# Substitutions in a minibinder against a heme NO-binding domain protein

The target is a heme NO-binding domain-containing protein from Spirochaetota: MRYQDSGEVHKDFHLATNRTIDYIMERYDEEFLSQLCRRTAQDVYRDIHSRLIAGDSEALLEHLAYYTGREEGKYTIERAGDRVVFHMESCPMHRQIIDRGQQVSPYMGRFLELLYGHWADRTPFTITVENYHGVSYDLCIRRNHAVQ

The starting design is a minibinder of 88 residues: NSYVSPIFLFFKREILPAVLKEYGLEGRSRRKEVDYEKVTKDDVEDLLEEVEELDEAVDDIEELSEEQKEEALEAFEFLMEQLRFVLR

The site is mostly helical. The target offers hydrophobic side chains, including F13, Y23, I24, F32, L36 and V44, alongside the positively charged R19, R27, R39 and R46. The binder meets it mainly through helices 1 and 3.

Nothing here is measured: every structure and every effect on binding is computed. Each mutant is made from, and compared with, the working design, meaning the best design so far.

## 1. F78D+F85Y

Is F78D+F85Y predicted to give a stronger binder, a weaker binder, or no change?

Result: A weaker binder, as modelled. In helix 3, binder F78 rests against target R19, T20 and Y23, and binder F85 against target D12 and L15. The mutant cannot be placed reliably, so its contacts are unknown. Aspartate probably fills an aromatic ring's place poorly, but either substitution could be responsible. Neither is kept.

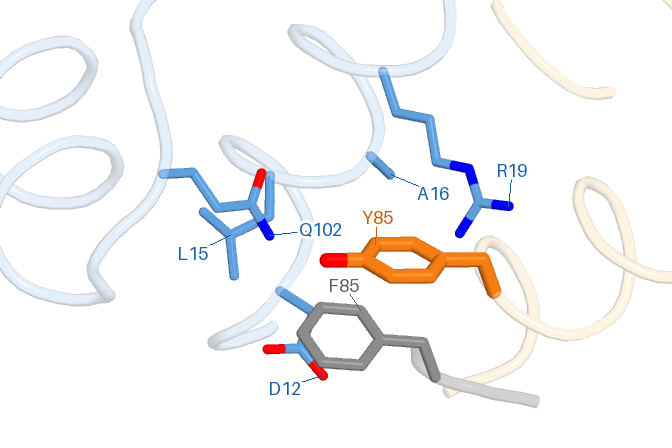
F85Y, with the old side chain gray, the new one orange, and target residues including D12, L15 and A16 blue. The close-ups each come from a single predicted structure, whose polar contacts are dashed; the text counts only contacts that most of the models share.

## 2. V86Y

What is the expected effect of V86Y on binding?

Result: Expected to have little effect. Valine and tyrosine both lean on target F13 from helix 3, so the larger ring finds no new partner. Elsewhere, binder F10 reaches target Q35, while binder R13 loses its salt bridge to target D43. Valine stays.

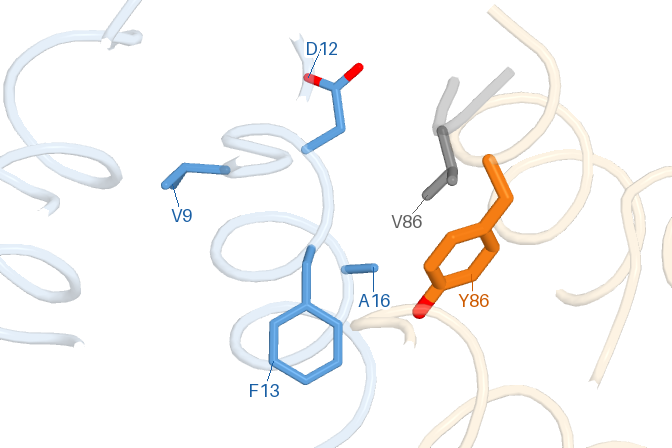
V86Y beside target V9, D12, F13 and A16.

## 3. E14W+Y23W

If I introduce E14W+Y23W, does predicted binding go down?

Result: Yes, it is predicted to drop. In helix 1, binder E14 lies against target F32 and forms a salt bridge with target R39; tryptophan meets target L36 instead. Binder Y23 hydrogen-bonds to target R27, which its replacement only grazes. Added bulk apparently cannot make up for the lost polar links, and the pair is dropped.

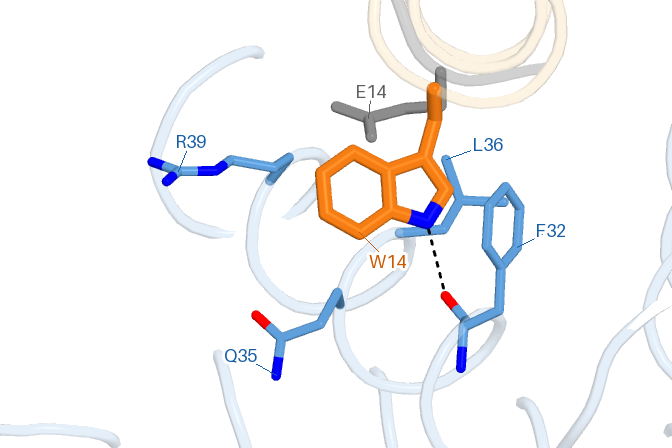
E14W among target F32, Q35, L36 and R39.

## 4. V4S+F85L

Where does the prediction put V4S+F85L: stronger, weaker, or unchanged?

Result: A stronger predicted binder. Binder position 4, in helix 1, only brushes the target before and after. Binder L85 keeps the contact with target D12 and trades target L15 for A16. Binder P6 gains target V44, while binder I7 leaves target T17 and T20. The smaller leucine may settle more easily here, though its share is not isolated. Both substitutions enter the working design.

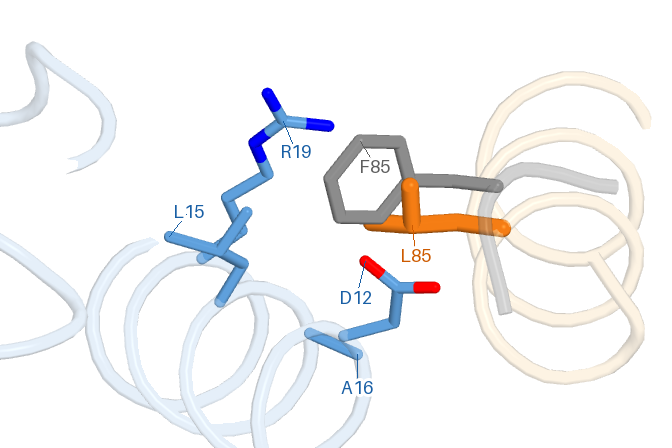
F85L near target D12, L15, A16 and R19.

## 5. Y3F+Q82N

In short, what should I expect from Y3F+Q82N?

Result: Expected to diminish binding. Binder loop residue 3 moves from target V9 to target Y45, H63 and Y67. In helix 3, binder residue 82 switches from target R19 to A16. Binder I15 also loses target F32, so the loop's new aromatic packing may come at a cost elsewhere. The working design stands.

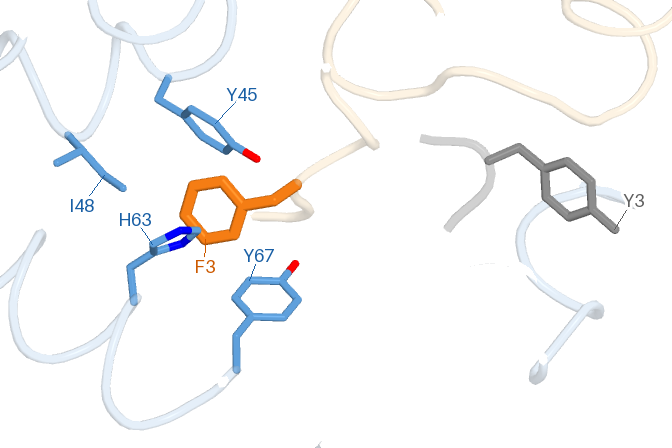
Y3F near target Y45, H63 and Y67, with the old binder laid onto the new pose.

## 6. I7N+F78A

Does I7N+F78A lower predicted binding?

Result: Yes, modelled binding falls sharply. Binder I7, in helix 1, sits against target F13 and A16, while binder F78 covers target R19, T20 and Y23. No dependable arrangement emerges for the mutant. Both substitutions remove hydrophobic surface, which plausibly loosens both contacting helices. Neither is kept.

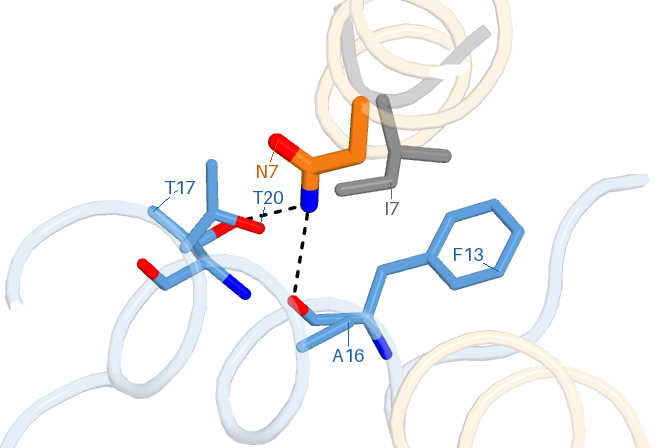
I7N among target F13, A16, T17 and T20.

## 7. E14R

Which prediction fits E14R: stronger binder, weaker binder, or no change?

Result: A much weaker predicted binder. Arginine still lies against target R39, but the salt bridge becomes a meeting of positive charges, and packing with target F32 and L36 disappears. Binder R13 also loses its bridge to target D43. As mutant 3 hints, this position seems to need its negative charge. Glutamate stays.

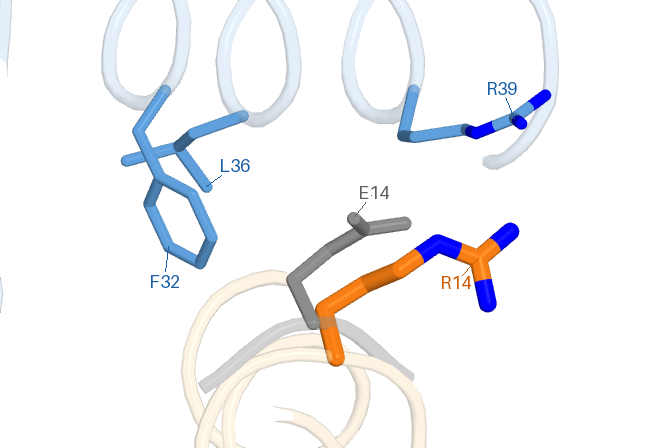
E14R beside target F32, L36 and R39.

## 8. Y36R+Q82E

How is Y36R+Q82E expected to affect binding?

Result: Expected to diminish it greatly. Binder loop residue Y36 skims target V44, whereas arginine presses against the like-charged target R46. Binder E82 gains a salt bridge to target R19, but binder P6 and F10 lose target V44 and F111, respectively. Repulsion and lost packing may outweigh the new bridge. The pair is dropped.

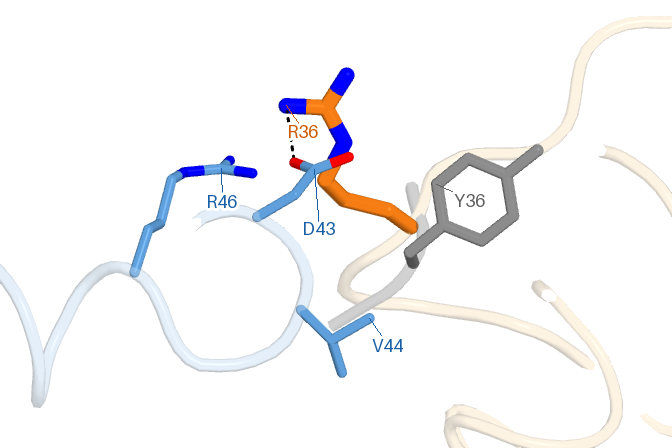
Y36R near target D43, V44 and R46.

## 9. E37Q

If I make E37Q, does modelled binding go down?

Result: No, it is predicted to go up. Binder loop residue E37 forms a salt bridge with target R46 but sits near the negative target D47. Glutamine hydrogen-bonds to both and adds packing against target V44. A neutral amide probably suits these adjacent opposite charges because it repels neither. E37Q is carried forward.

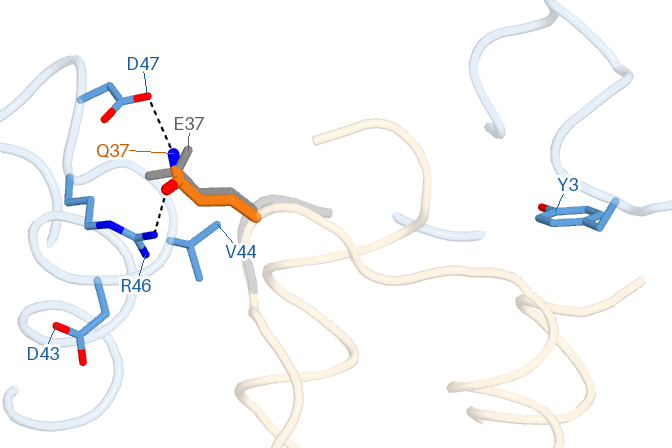
E37Q with target D43, V44, R46 and D47.

## 10. A75K+F78I

Is A75K+F78I computed to bind more strongly, more weakly, or the same?

Result: Far more weakly, by prediction. In helix 3, binder A75 lies just within reach of target Y23 and R27, near the patch covered by binder F78. The mutant's placement is too uncertain to read contacts from. Lysine might repel target R27, and branched isoleucine might fit poorly where a flat ring sits. Neither is kept.

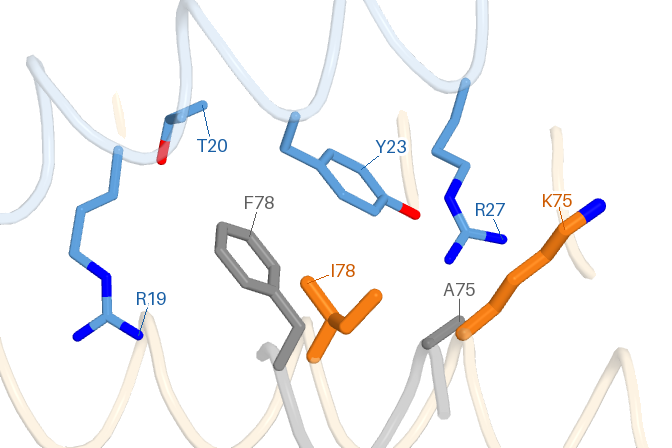
F78I+A75K facing target R19, T20, Y23 and R27.

## 11. F78M

What effect is expected from F78M alone?

Result: Expected to diminish binding greatly. Methionine keeps target R19 and Y23 but loses target T20, while binder Q82 gains target A16. Hydrophobic character alone seems insufficient here. A need for the ring's broad shape would also fit the mutants carrying aspartate, alanine or isoleucine. Phenylalanine stays.

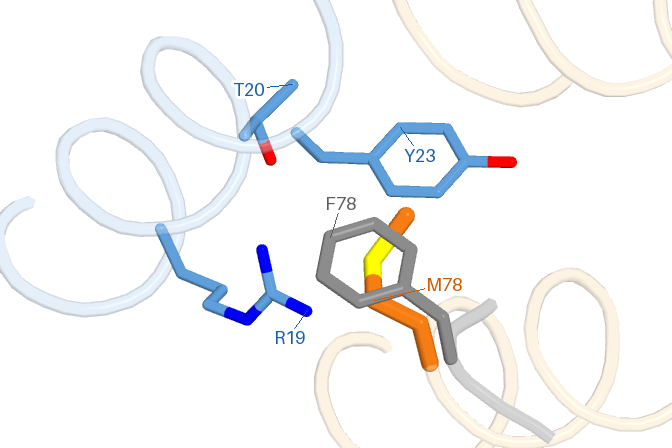
F78M against target R19, T20 and Y23.

## 12. K41F

Does predicted binding drop with K41F?

Result: No, modelled binding rises. In helix 2, binder K41 touches target Y3, whereas phenylalanine meets target F13. Binder S2 gains packing and a hydrogen bond with target Y67, and binder F10 reaches target T17. The benefit could come from aromatic packing or from removing a charge. K41F joins the working design.

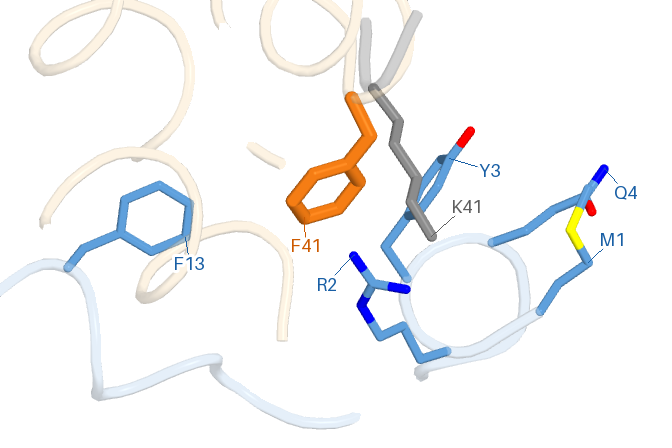
K41F near target R2, Y3 and F13.

## 13. F41M

How does F41M sort in the prediction: stronger, weaker, or no change?

Result: Essentially no predicted change. Methionine gives up target F13 and finds no lasting partner. That contact therefore does not explain the previous gain well; replacing lysine with a hydrophobic residue may matter more. The working design keeps F41.

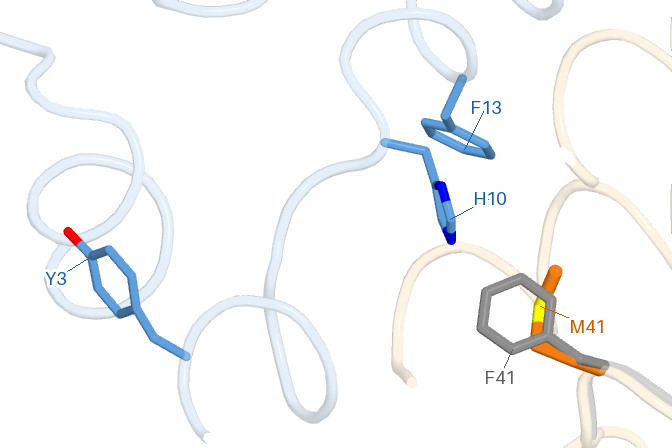
F41M near target Y3, H10 and F13.

## 14. K12I+Q82N

Briefly, what is K12I+Q82N expected to do?

Result: Expected to enhance binding. In helix 1, binder K12 has no consistent target contact, and isoleucine only grazes target T20. Binder N82 keeps target R19 and adds target A16.

The whole binder also shifts. Its Y3 gains a backbone hydrogen bond to target E71 and a hydrogen bond to target Y116, and its S4 bonds to target H14. In exchange, binder S2 leaves target Y67 and binder Y3 leaves target F13. The gain may come from this repositioning. Q82N also appears in the unsuccessful mutant 5, and neither substitution can be credited alone. Both are carried forward.

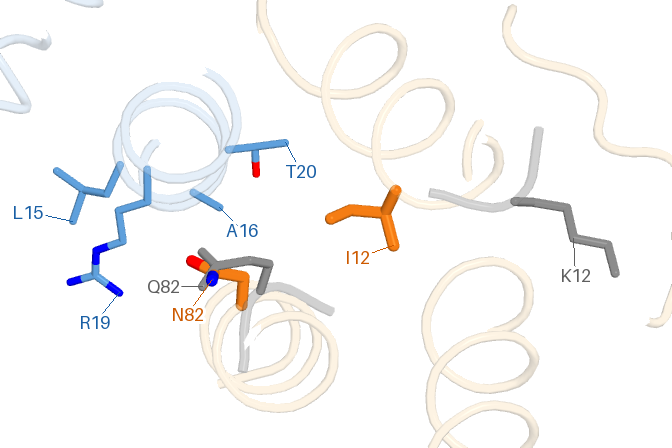
Q82N+K12I with target L15, A16, R19 and T20.

## 15. S5M+R88K

If I add S5M+R88K, does computed binding fall?

Result: No, it is predicted to hold roughly steady. Binder residue 5, in helix 1, rests on target F13 either way. The binder's terminal R88 sits near the like-charged target R100, while lysine makes no stable contact. Binder F41 regains packing with target F13. These changes bring no clear net benefit, and neither substitution is kept.

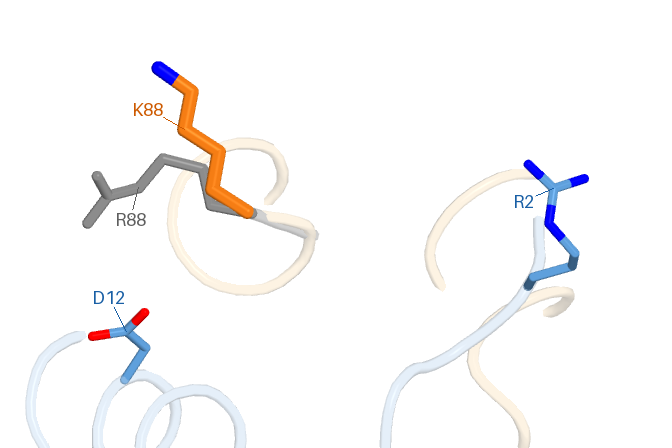
R88K with target R2 and D12.

## 16. S2D+Y3F

Stronger, weaker, or unchanged: what is predicted for S2D+Y3F?

Result: About unchanged, as modelled. In the binder's opening loop, S2 makes only glancing contacts; aspartate settles against target F13 and H14 but near the negative target E71. Binder F3 loses tyrosine's hydrogen bonds and only skims its surroundings. The contacts do not explain why this is tolerated. The working design stands.

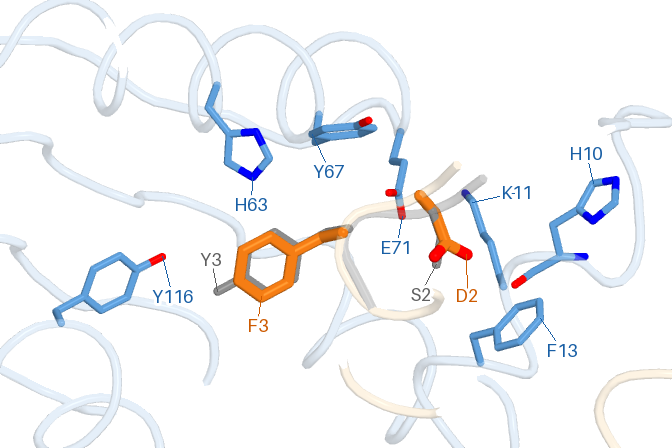
Y3F+S2D among target F13, H63, Y67, E71 and Y116.

## 17. F11I+Q37N

What is the expected effect of F11I+Q37N?

Result: Expected to diminish binding. Binder F11, in helix 1, now nestles among target T20, I24, L33, L36 and F111; isoleucine reaches only L36. Binder Q37 now hydrogen-bonds to the backbone of target V44, a link asparagine loses. Both replacements are probably too short, though their effects are not separated. Neither is kept.

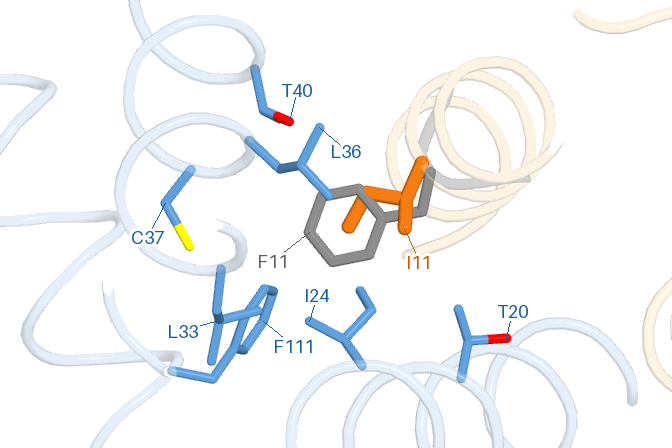
F11I among target T20, I24, L33, L36 and F111.

## Which design comes out best?

Mutant 14 is the overall best, carrying V4S+K12I+E37Q+K41F+Q82N+F85L. It is predicted to bind far better than the starting design, and its interface is modelled with confidence.

Its sequence is: NSYSSPIFLFFIREILPAVLKEYGLEGRSRRKEVDYQKVTFDDVEDLLEEVEELDEAVDDIEELSEEQKEEALEAFEFLMENLRLVLR

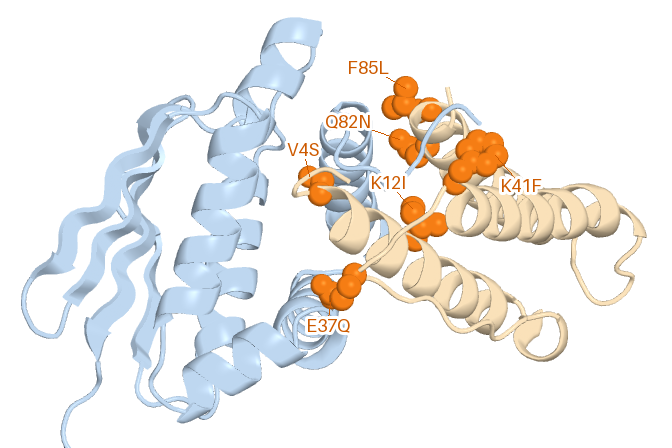
The whole final complex, with the target pale blue, the binder pale orange, and side chains that differ from the start as orange spheres.

## What does this target want from a binder?

The predictions favor a hydrophobic core with aromatic anchors. The clearest case is binder F78, spread across target R19, T20 and Y23, where even methionine falls far short. In helix 1, binder F11 fills the hollow around target I24, L36 and F111, supported by binder I7, F10 and I15. Positions 7 and 11 are tested only in paired substitutions, and the case for 10 and 15 rests on contacts alone.

Around that core, the predictions favor polar groups matched to their neighbors: glutamate at binder position 14 for target R39, and neutral glutamine at binder position 37 near target V44, R46 and D47. Binder position 41 does better with phenylalanine than lysine, and methionine serves about as well. Binder S4 with L85, and I12 with N82, are favored as pairs. The changes in mutants 2, 15 and 16, near the binder's ends, make little difference.

The predictions argue against placing positive charge at binder positions 14 or 36, beside target arginines, against trading polar links for bulk, and against shrinking the aromatic anchors.